A methionine next to a proline, in a helix flanked by loops and strands, marks the site on this target, an archaeal calcineurin-like phosphoesterase domain-containing protein. The binder is a nanobody, numbered sequentially along its chain. Every structure and outcome here comes from computation, and no affinity has been measured.

Target sequence: MFRYRRKILFEIRKDDWIISDTHFFHNNIIKYCGRPQNHDDLMIYNWNRLVQPSNRIIHGGDLLWSAKDKFLEILPMLRGEKFILVGGNHDKGKRKFIESCGFTFLEEKDLTYNKDGIRILFTHRPIIDNRKIFRGNNVYNVHGHIHEKSMESSKYINICVEHYNYRPIQFSEILKRIRRSKNGSRRC

Starting binder: QVQLQESGGGLVQAGGSLRLSCAVSGSGFTINLGGWYRQAPGKQREFVASILSDGYTAYRDSVKGRFTISRDNAKNTVYLQMNSLKPEDTAVYYCNAGVRYLRDGGEASRYWGQGTQVTVSS

Predicted starting complex, target first:
């Protein structure tokens, strides 16, 4: 099929859950990023204790390494009504598989939030072009990819599981963190 | 609205066979993932088998060689052929389906059936 497909704009909601860089069943990530040995079980546990059956989950990319069978085993046990994924480094060659698992696969520009004087640019990798992030007072970057590391500015919100004790974070919590940084130099 | 209806469960003697069916009702979608899960009393729901739209299959180790998952896209139906049944296969069997809607955007959703009882007597 060679037809141009119309792009979908997906507006994130306050009650949506966000998780990123899960790397499900990627044993080497334990050493590379200092993860607990039980990181897969911990992420599954945290996902299911927090996410309600009617909630949406937005995955920031790098869902799994190579273990399709292991992921298919746990997939229907993960709570949530709708699964959305913004493609990451390791997801590119797996788009068809990820979509067959029931994820809506988005490009970065298709996930949006621009409300109440806050604009969020959602990307898998942090934005390094300062013209995009620092020209507006109220522009913020929600990103994954760099795991336990951090960008130096409060305009960056790293959503990798390493920063949240291997749990999803609700978008309302991200907004609260942004508002605190807008109103002062306080860090949470 | 997509709904899943399991059928084909029942009582069977050890060594026997059953064929489970999961009919996915509705239109305007493709089934990307079909799966079967089971839950015995007092236990957690466990994976049995799954099949993707491209025919890729995965099985729980304890059922490999005895169970076969398949699909009929024309009927929007996923099947589980269960042969050489054992008493430990006794459980409620649940169908799970991931669908992708054909409308603009191609949104995906996941659905569970209500379950069908399989009882294997010794």

Problem. Is complex formation predicted to be favoured or disfavoured by the binder substitutions Gly105Val/Arg110Trp?

Solution. Strongly disfavoured, with no reliable placement on the target. In CDR3, Gly105 has no lasting contact, but Arg110 hydrogen bonds to the backbone of target Leu75, Leu78 and Gly80 and rests against Phe83. Tryptophan cannot reproduce that spread of donors, a likely cost, although the valine may also contribute.

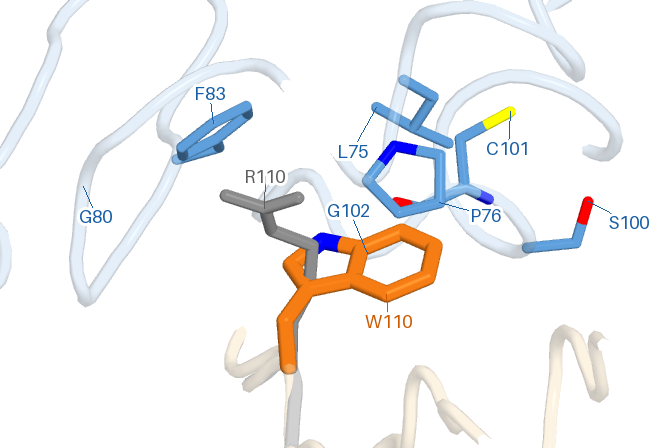
Arg110Trp laid onto the earlier pose near target Leu75, Gly80 and Phe83, with the old side chain gray, the new one orange and target residues blue. Here and below, any dashes link polar atoms that lie close in one sampled model; some don't hold up in repeat predictions, and the text doesn't count them.

Problem. Would the binder be expected to bind better or worse after Tyr56Met/Arg100Ser/Ser109Thr?

Solution. Far worse, and its position becomes uncertain. Tyr56 in CDR2 hydrogen bonds to target Asp69 and lies against Leu72. In CDR3, Arg100 meets target Glu99 and Ser109 hydrogen bonds to target Lys82. Threonine keeps a hydroxyl, so the other substitutions look more suspect, but none is isolated.

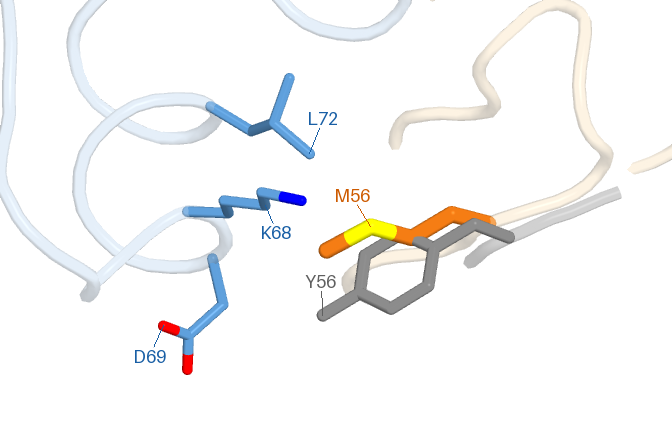
Tyr56Met beside target Lys68, Asp69 and Leu72.

Problem. True or false: Ser50Gly is predicted to strengthen binding.

Solution. False; modelled binding gets much weaker, with no dependable arrangement. Ser50 in CDR2 only grazes target Leu72, too little to explain the result. Serine may instead support the nanobody's own binding face.

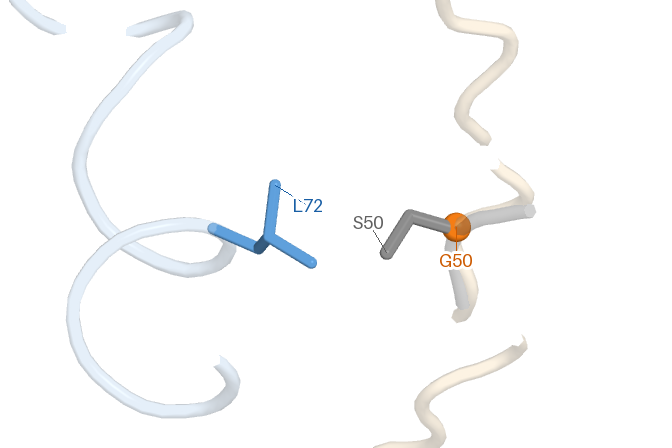
Ser50Gly near target Leu72.

Problem. Would the Asn32Ala/Leu33Pro/Arg110Tyr candidate be expected to outcompete the best design so far?

Solution. No, it would plausibly lose heavily, and it cannot be docked with confidence. In CDR1, Asn32 hydrogen bonds to the backbone of target Glu99 and touches Ser100, while Leu33 skims target Leu72, Leu75, Ser100 and Cys101. Alanine removes the amide, proline could distort the loop, and tyrosine cannot match Arg110's backbone bonding. Any of these could matter.

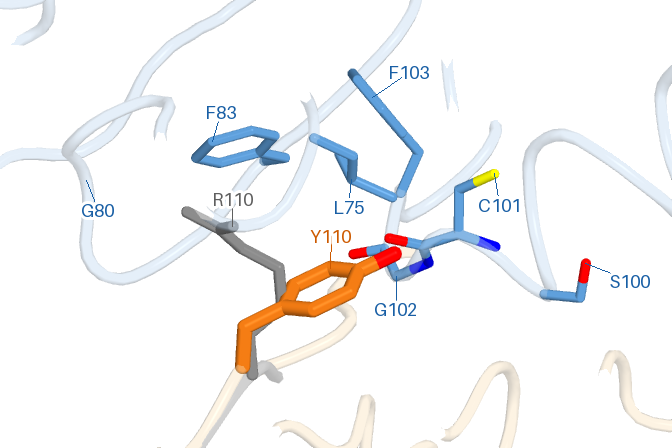
Arg110Tyr laid onto the earlier pose near target Leu75, Gly80 and Phe83.

Problem. Does the Ser50Asp/Asp104Asn candidate lose predicted affinity?

Solution. Yes, a great deal, and no trustworthy complex emerges. Binder Asp104 in CDR3 has no persistent contact, and aspartate at 50 would put charge near nonpolar target Leu72. Together with the glycine result, this suggests a specific need for serine, though Asp104Asn is not cleared.

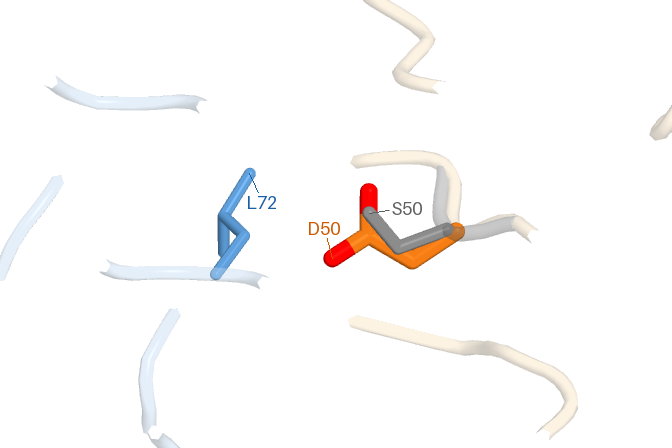
Ser50Asp laid onto the earlier pose near target Leu72.

Problem. Plainly, is Tyr56Arg/Glu107Thr predicted to help or harm binding?

Solution. It harms it badly, leaving the binder's placement unresolved. Threonine gives up the salt bridge from CDR3's Glu107 to target Lys82. Arginine could in principle pair with target Asp69, but lacks tyrosine's ring for covering Leu72. Their separate effects are unknown.

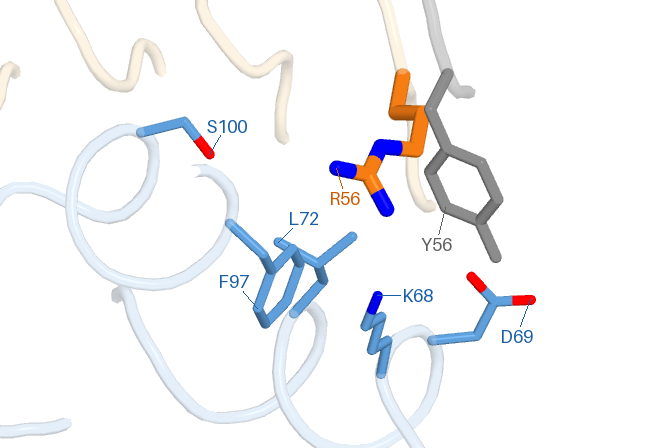
Tyr56Arg among target Lys68, Asp69, Leu72 and Phe97.

Problem. In the model, is complex formation favoured or disfavoured by Ala108Gly?

Solution. Neither; it is about unchanged. This CDR3 position loses its contact with target Gly102 but keeps its backbone hydrogen bond to target Thr104. The main chain apparently matters more than the methyl group. Alanine stays.

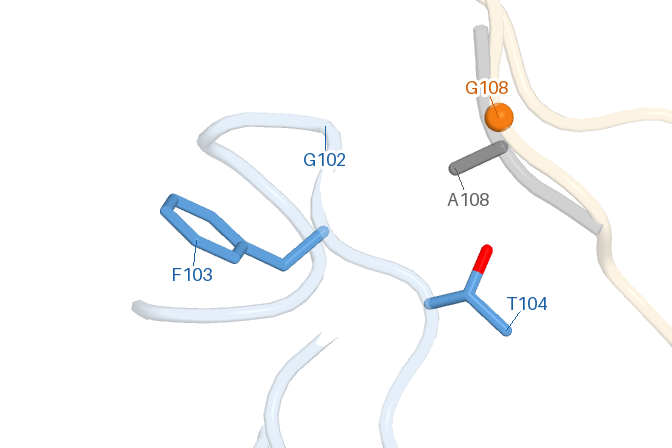
Ala108Gly beside target Gly102, Phe103 and Thr104.

Problem. Would predicted binding be better or worse after Arg100Asn?

Solution. Worse, apparently, and the binding geometry is in doubt. Arg100 lies against target Glu99, where a long, positive side chain may suit the acidic neighbour. Asparagine, like the earlier serine, is shorter and neutral.

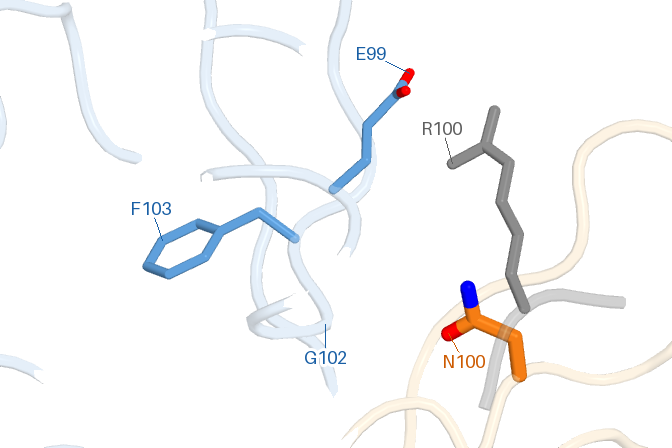
Arg100Asn near target Glu99, Gly102 and Phe103.

Problem. True or false: Asn32Leu/Asn96Trp/Glu107Leu strengthens computed binding.

Solution. True, predicted binding improves, and this becomes the best design so far. Leu32 gives up the bond to target Glu99 but still touches Ser100. In CDR3, Trp96 extends asparagine's contact with target Pro76 to Leu75, and Leu107 trades the Lys82 salt bridge for contact with target Phe10 and Thr104. Binder Leu33 also settles against target Cys101, while framework Tyr37 loses its bond to the backbone of target Leu72. Added nonpolar contact seems to outweigh the lost polar bonds, though the credit belongs to the set.

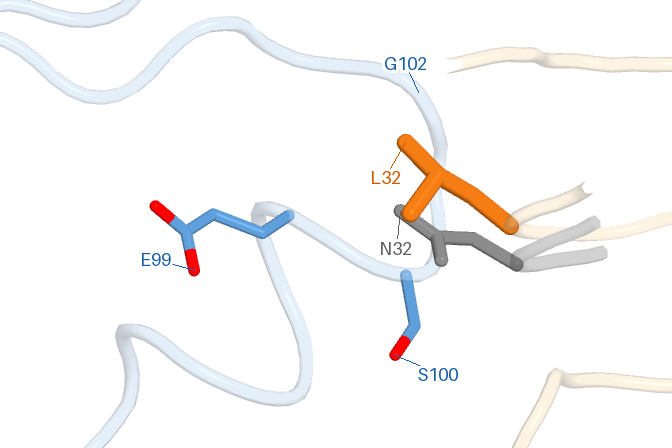
Asn32Leu beside target Glu99, Ser100 and Gly102.

Problem. Would the Gly106Leu candidate be expected to outcompete the best design so far?

Solution. No, it would plausibly fall far behind, with no credible docking. Gly106 only brushes target Thr104. Leucine may crowd that strand, or CDR3 may need a bend that glycine makes easily.

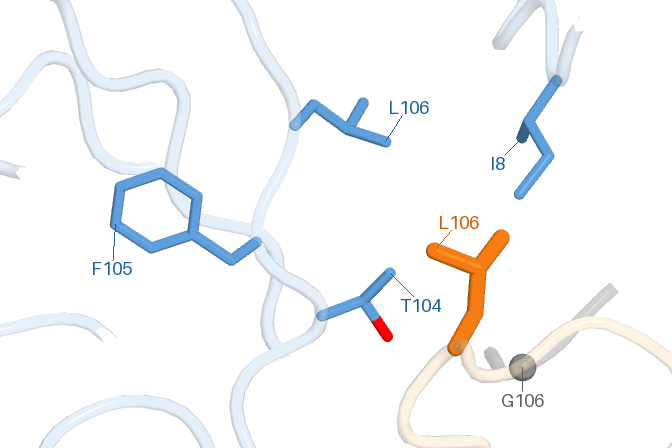
Gly106Leu laid onto the earlier pose near target Ile8, Thr104 and Phe105.

Problem. Does the Gly98Ala candidate lose modelled affinity?

Solution. No, it is predicted to gain, and it is carried forward. Glycine at this CDR3 position has no regular contact, whereas alanine lightly meets target Ser100, Cys101 and Gly102. Binder Tyr37 regains its bond to target Leu72, and the backbone of binder Ala108 bonds to target Lys82. The methyl may fill a small gap or steady the loop.

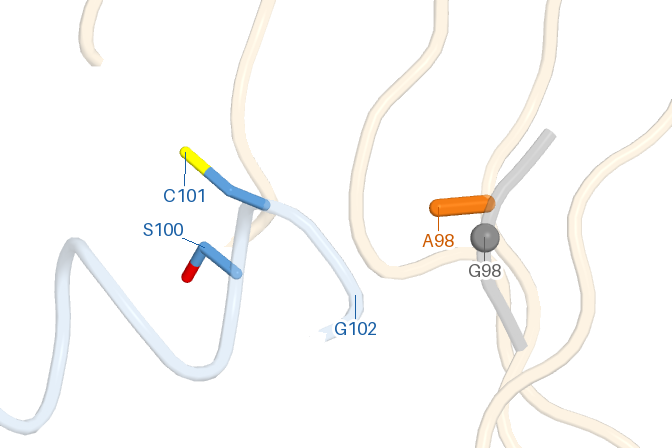
Gly98Ala beside target Ser100, Cys101 and Gly102.

Problem. Put plainly, does Leu32Pro/Tyr56Met help or harm predicted binding?

Solution. It harms it. Pro32 still touches target Ser100, but Met56 meets target Lys68 and Phe97 in place of Asp69 and Leu72. Binder Ala108 loses its bond to target Lys82. New contacts, from binder Leu33 to target Leu72 and from binder Arg100 to the backbone of target Glu99, evidently do not compensate. Losing tyrosine's hydroxyl and ring is a plausible cause, though proline may share the blame.

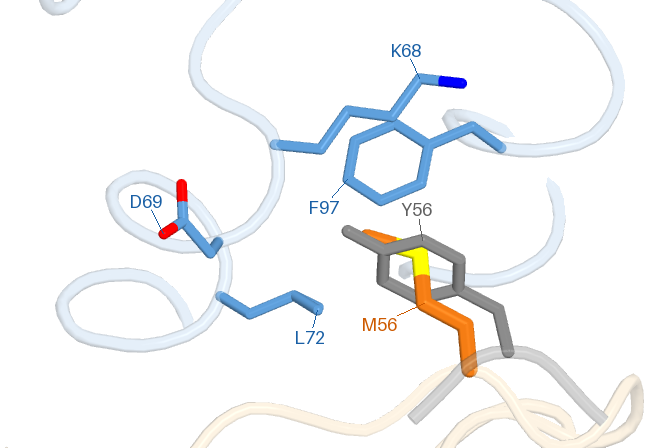
Tyr56Met among target Lys68, Asp69, Leu72 and Phe97.

Problem. Is modelled complex formation favoured or disfavoured by Arg103Trp?

Solution. Neither; it is essentially unaffected. At this CDR3 position neither residue holds a contact with the target, so the ring presumably has nothing to cover. Arginine stays.

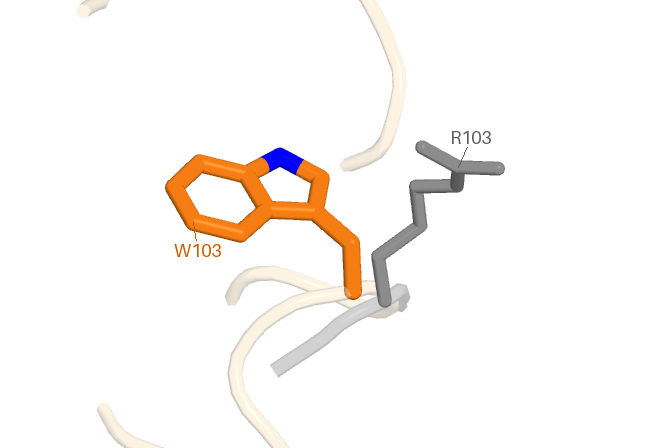
Arg103Trp, with no target residue close enough to draw.

Problem. Should the binder be expected to bind better or worse after Leu32Gln/Leu107His/Arg110Val?

Solution. Much worse, with no convincing fit. More polar residues replace the leucines against target Ser100 and Thr104, and valine cannot supply Arg110's side-chain bonds to the target backbone. Every replacement of Arg110 accompanies a large predicted loss, which suggests it is an anchor, although it is never changed alone.

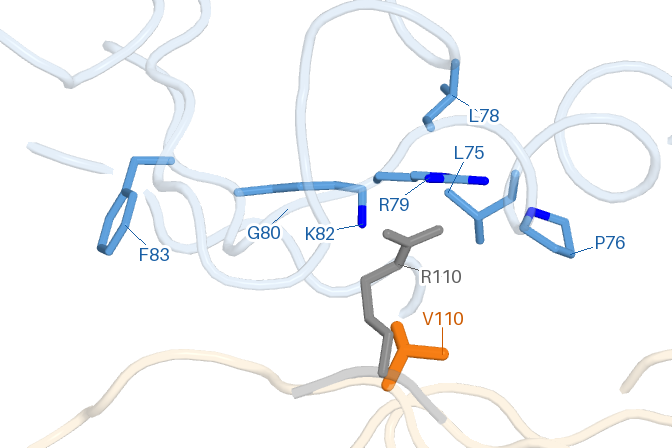
Arg110Val near target Leu75, Leu78, Gly80 and Phe83.

Problem. True or false: Trp96Val/Ser109Thr is expected to strengthen binding.

Solution. True, computed binding improves, and both substitutions are kept. Val96 retains target Pro76 but releases Leu75, which binder Leu33 now touches. Thr109 keeps the hydrogen bond to target Lys82 and adds contact with Glu81. Binder Leu32 reaches target Gly102, and framework Arg45 bonds to the backbone of target Met77. Meanwhile, binder Tyr37 loses its Leu72 bond and Pro76 contact, and Ala108 its Lys82 bond. The smaller valine may let the surfaces settle together, or threonine's methyl may supply the gain.

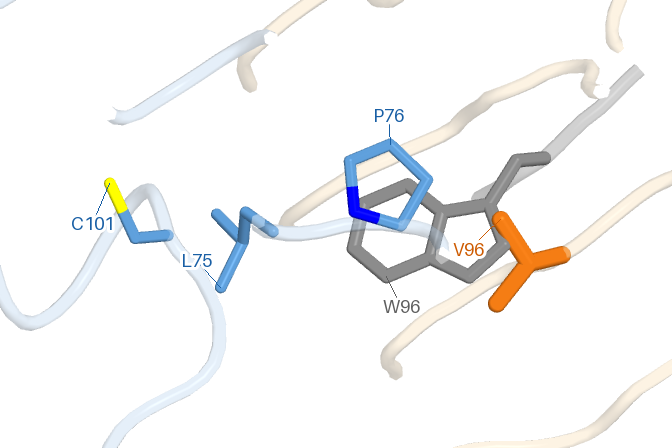
Trp96Val near target Leu75, Pro76 and Cys101.

The best design overall carries Asn32Leu/Asn96Val/Gly98Ala/Glu107Leu/Ser109Thr. It is predicted to bind far better than the start, through a confidently modelled interface.

Final binder: QVQLQESGGGLVQAGGSLRLSCAVSGSGFTILLGGWYRQAPGKQREFVASILSDGYTAYRDSVKGRFTISRDNAKNTVYLQMNSLKPEDTAVYYCVAAVRYLRDGGLATRYWGQGTQVTVSS

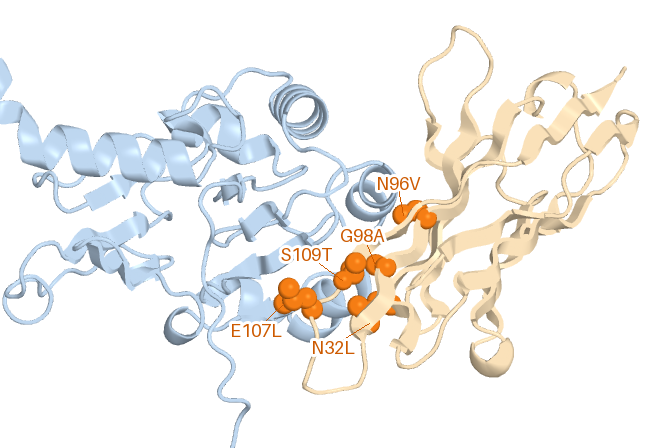
The whole final complex, with the target pale blue, the binder pale orange and side chains that differ from the start as orange spheres.

The predictions favour a largely nonpolar face held in place by hydrogen bonds. Binder Leu33, Tyr37, Arg45, Phe47, Leu52 and Val96 cover the helical patch formed by target Leu72, Leu75, Pro76 and Met77. Binder position 56 appears to want tyrosine, for target Asp69 and Leu72, and position 110 arginine, for the target backbone at Leu75 and Leu78. Along the target's strands, the modelled interface uses the backbone of binder 108 at Thr104 and a small hydroxyl residue at binder 109 for Lys82.

Alanine at binder 98 is favoured on its own, while nonpolar side chains at 32, 96 and 107 are favoured only as parts of combinations. The predictions argue against replacing binder Ser50, shortening Arg100 or adding bulk at Gly106, even though none is prominent in the final interface, and they offer no reward for a large ring at binder 103.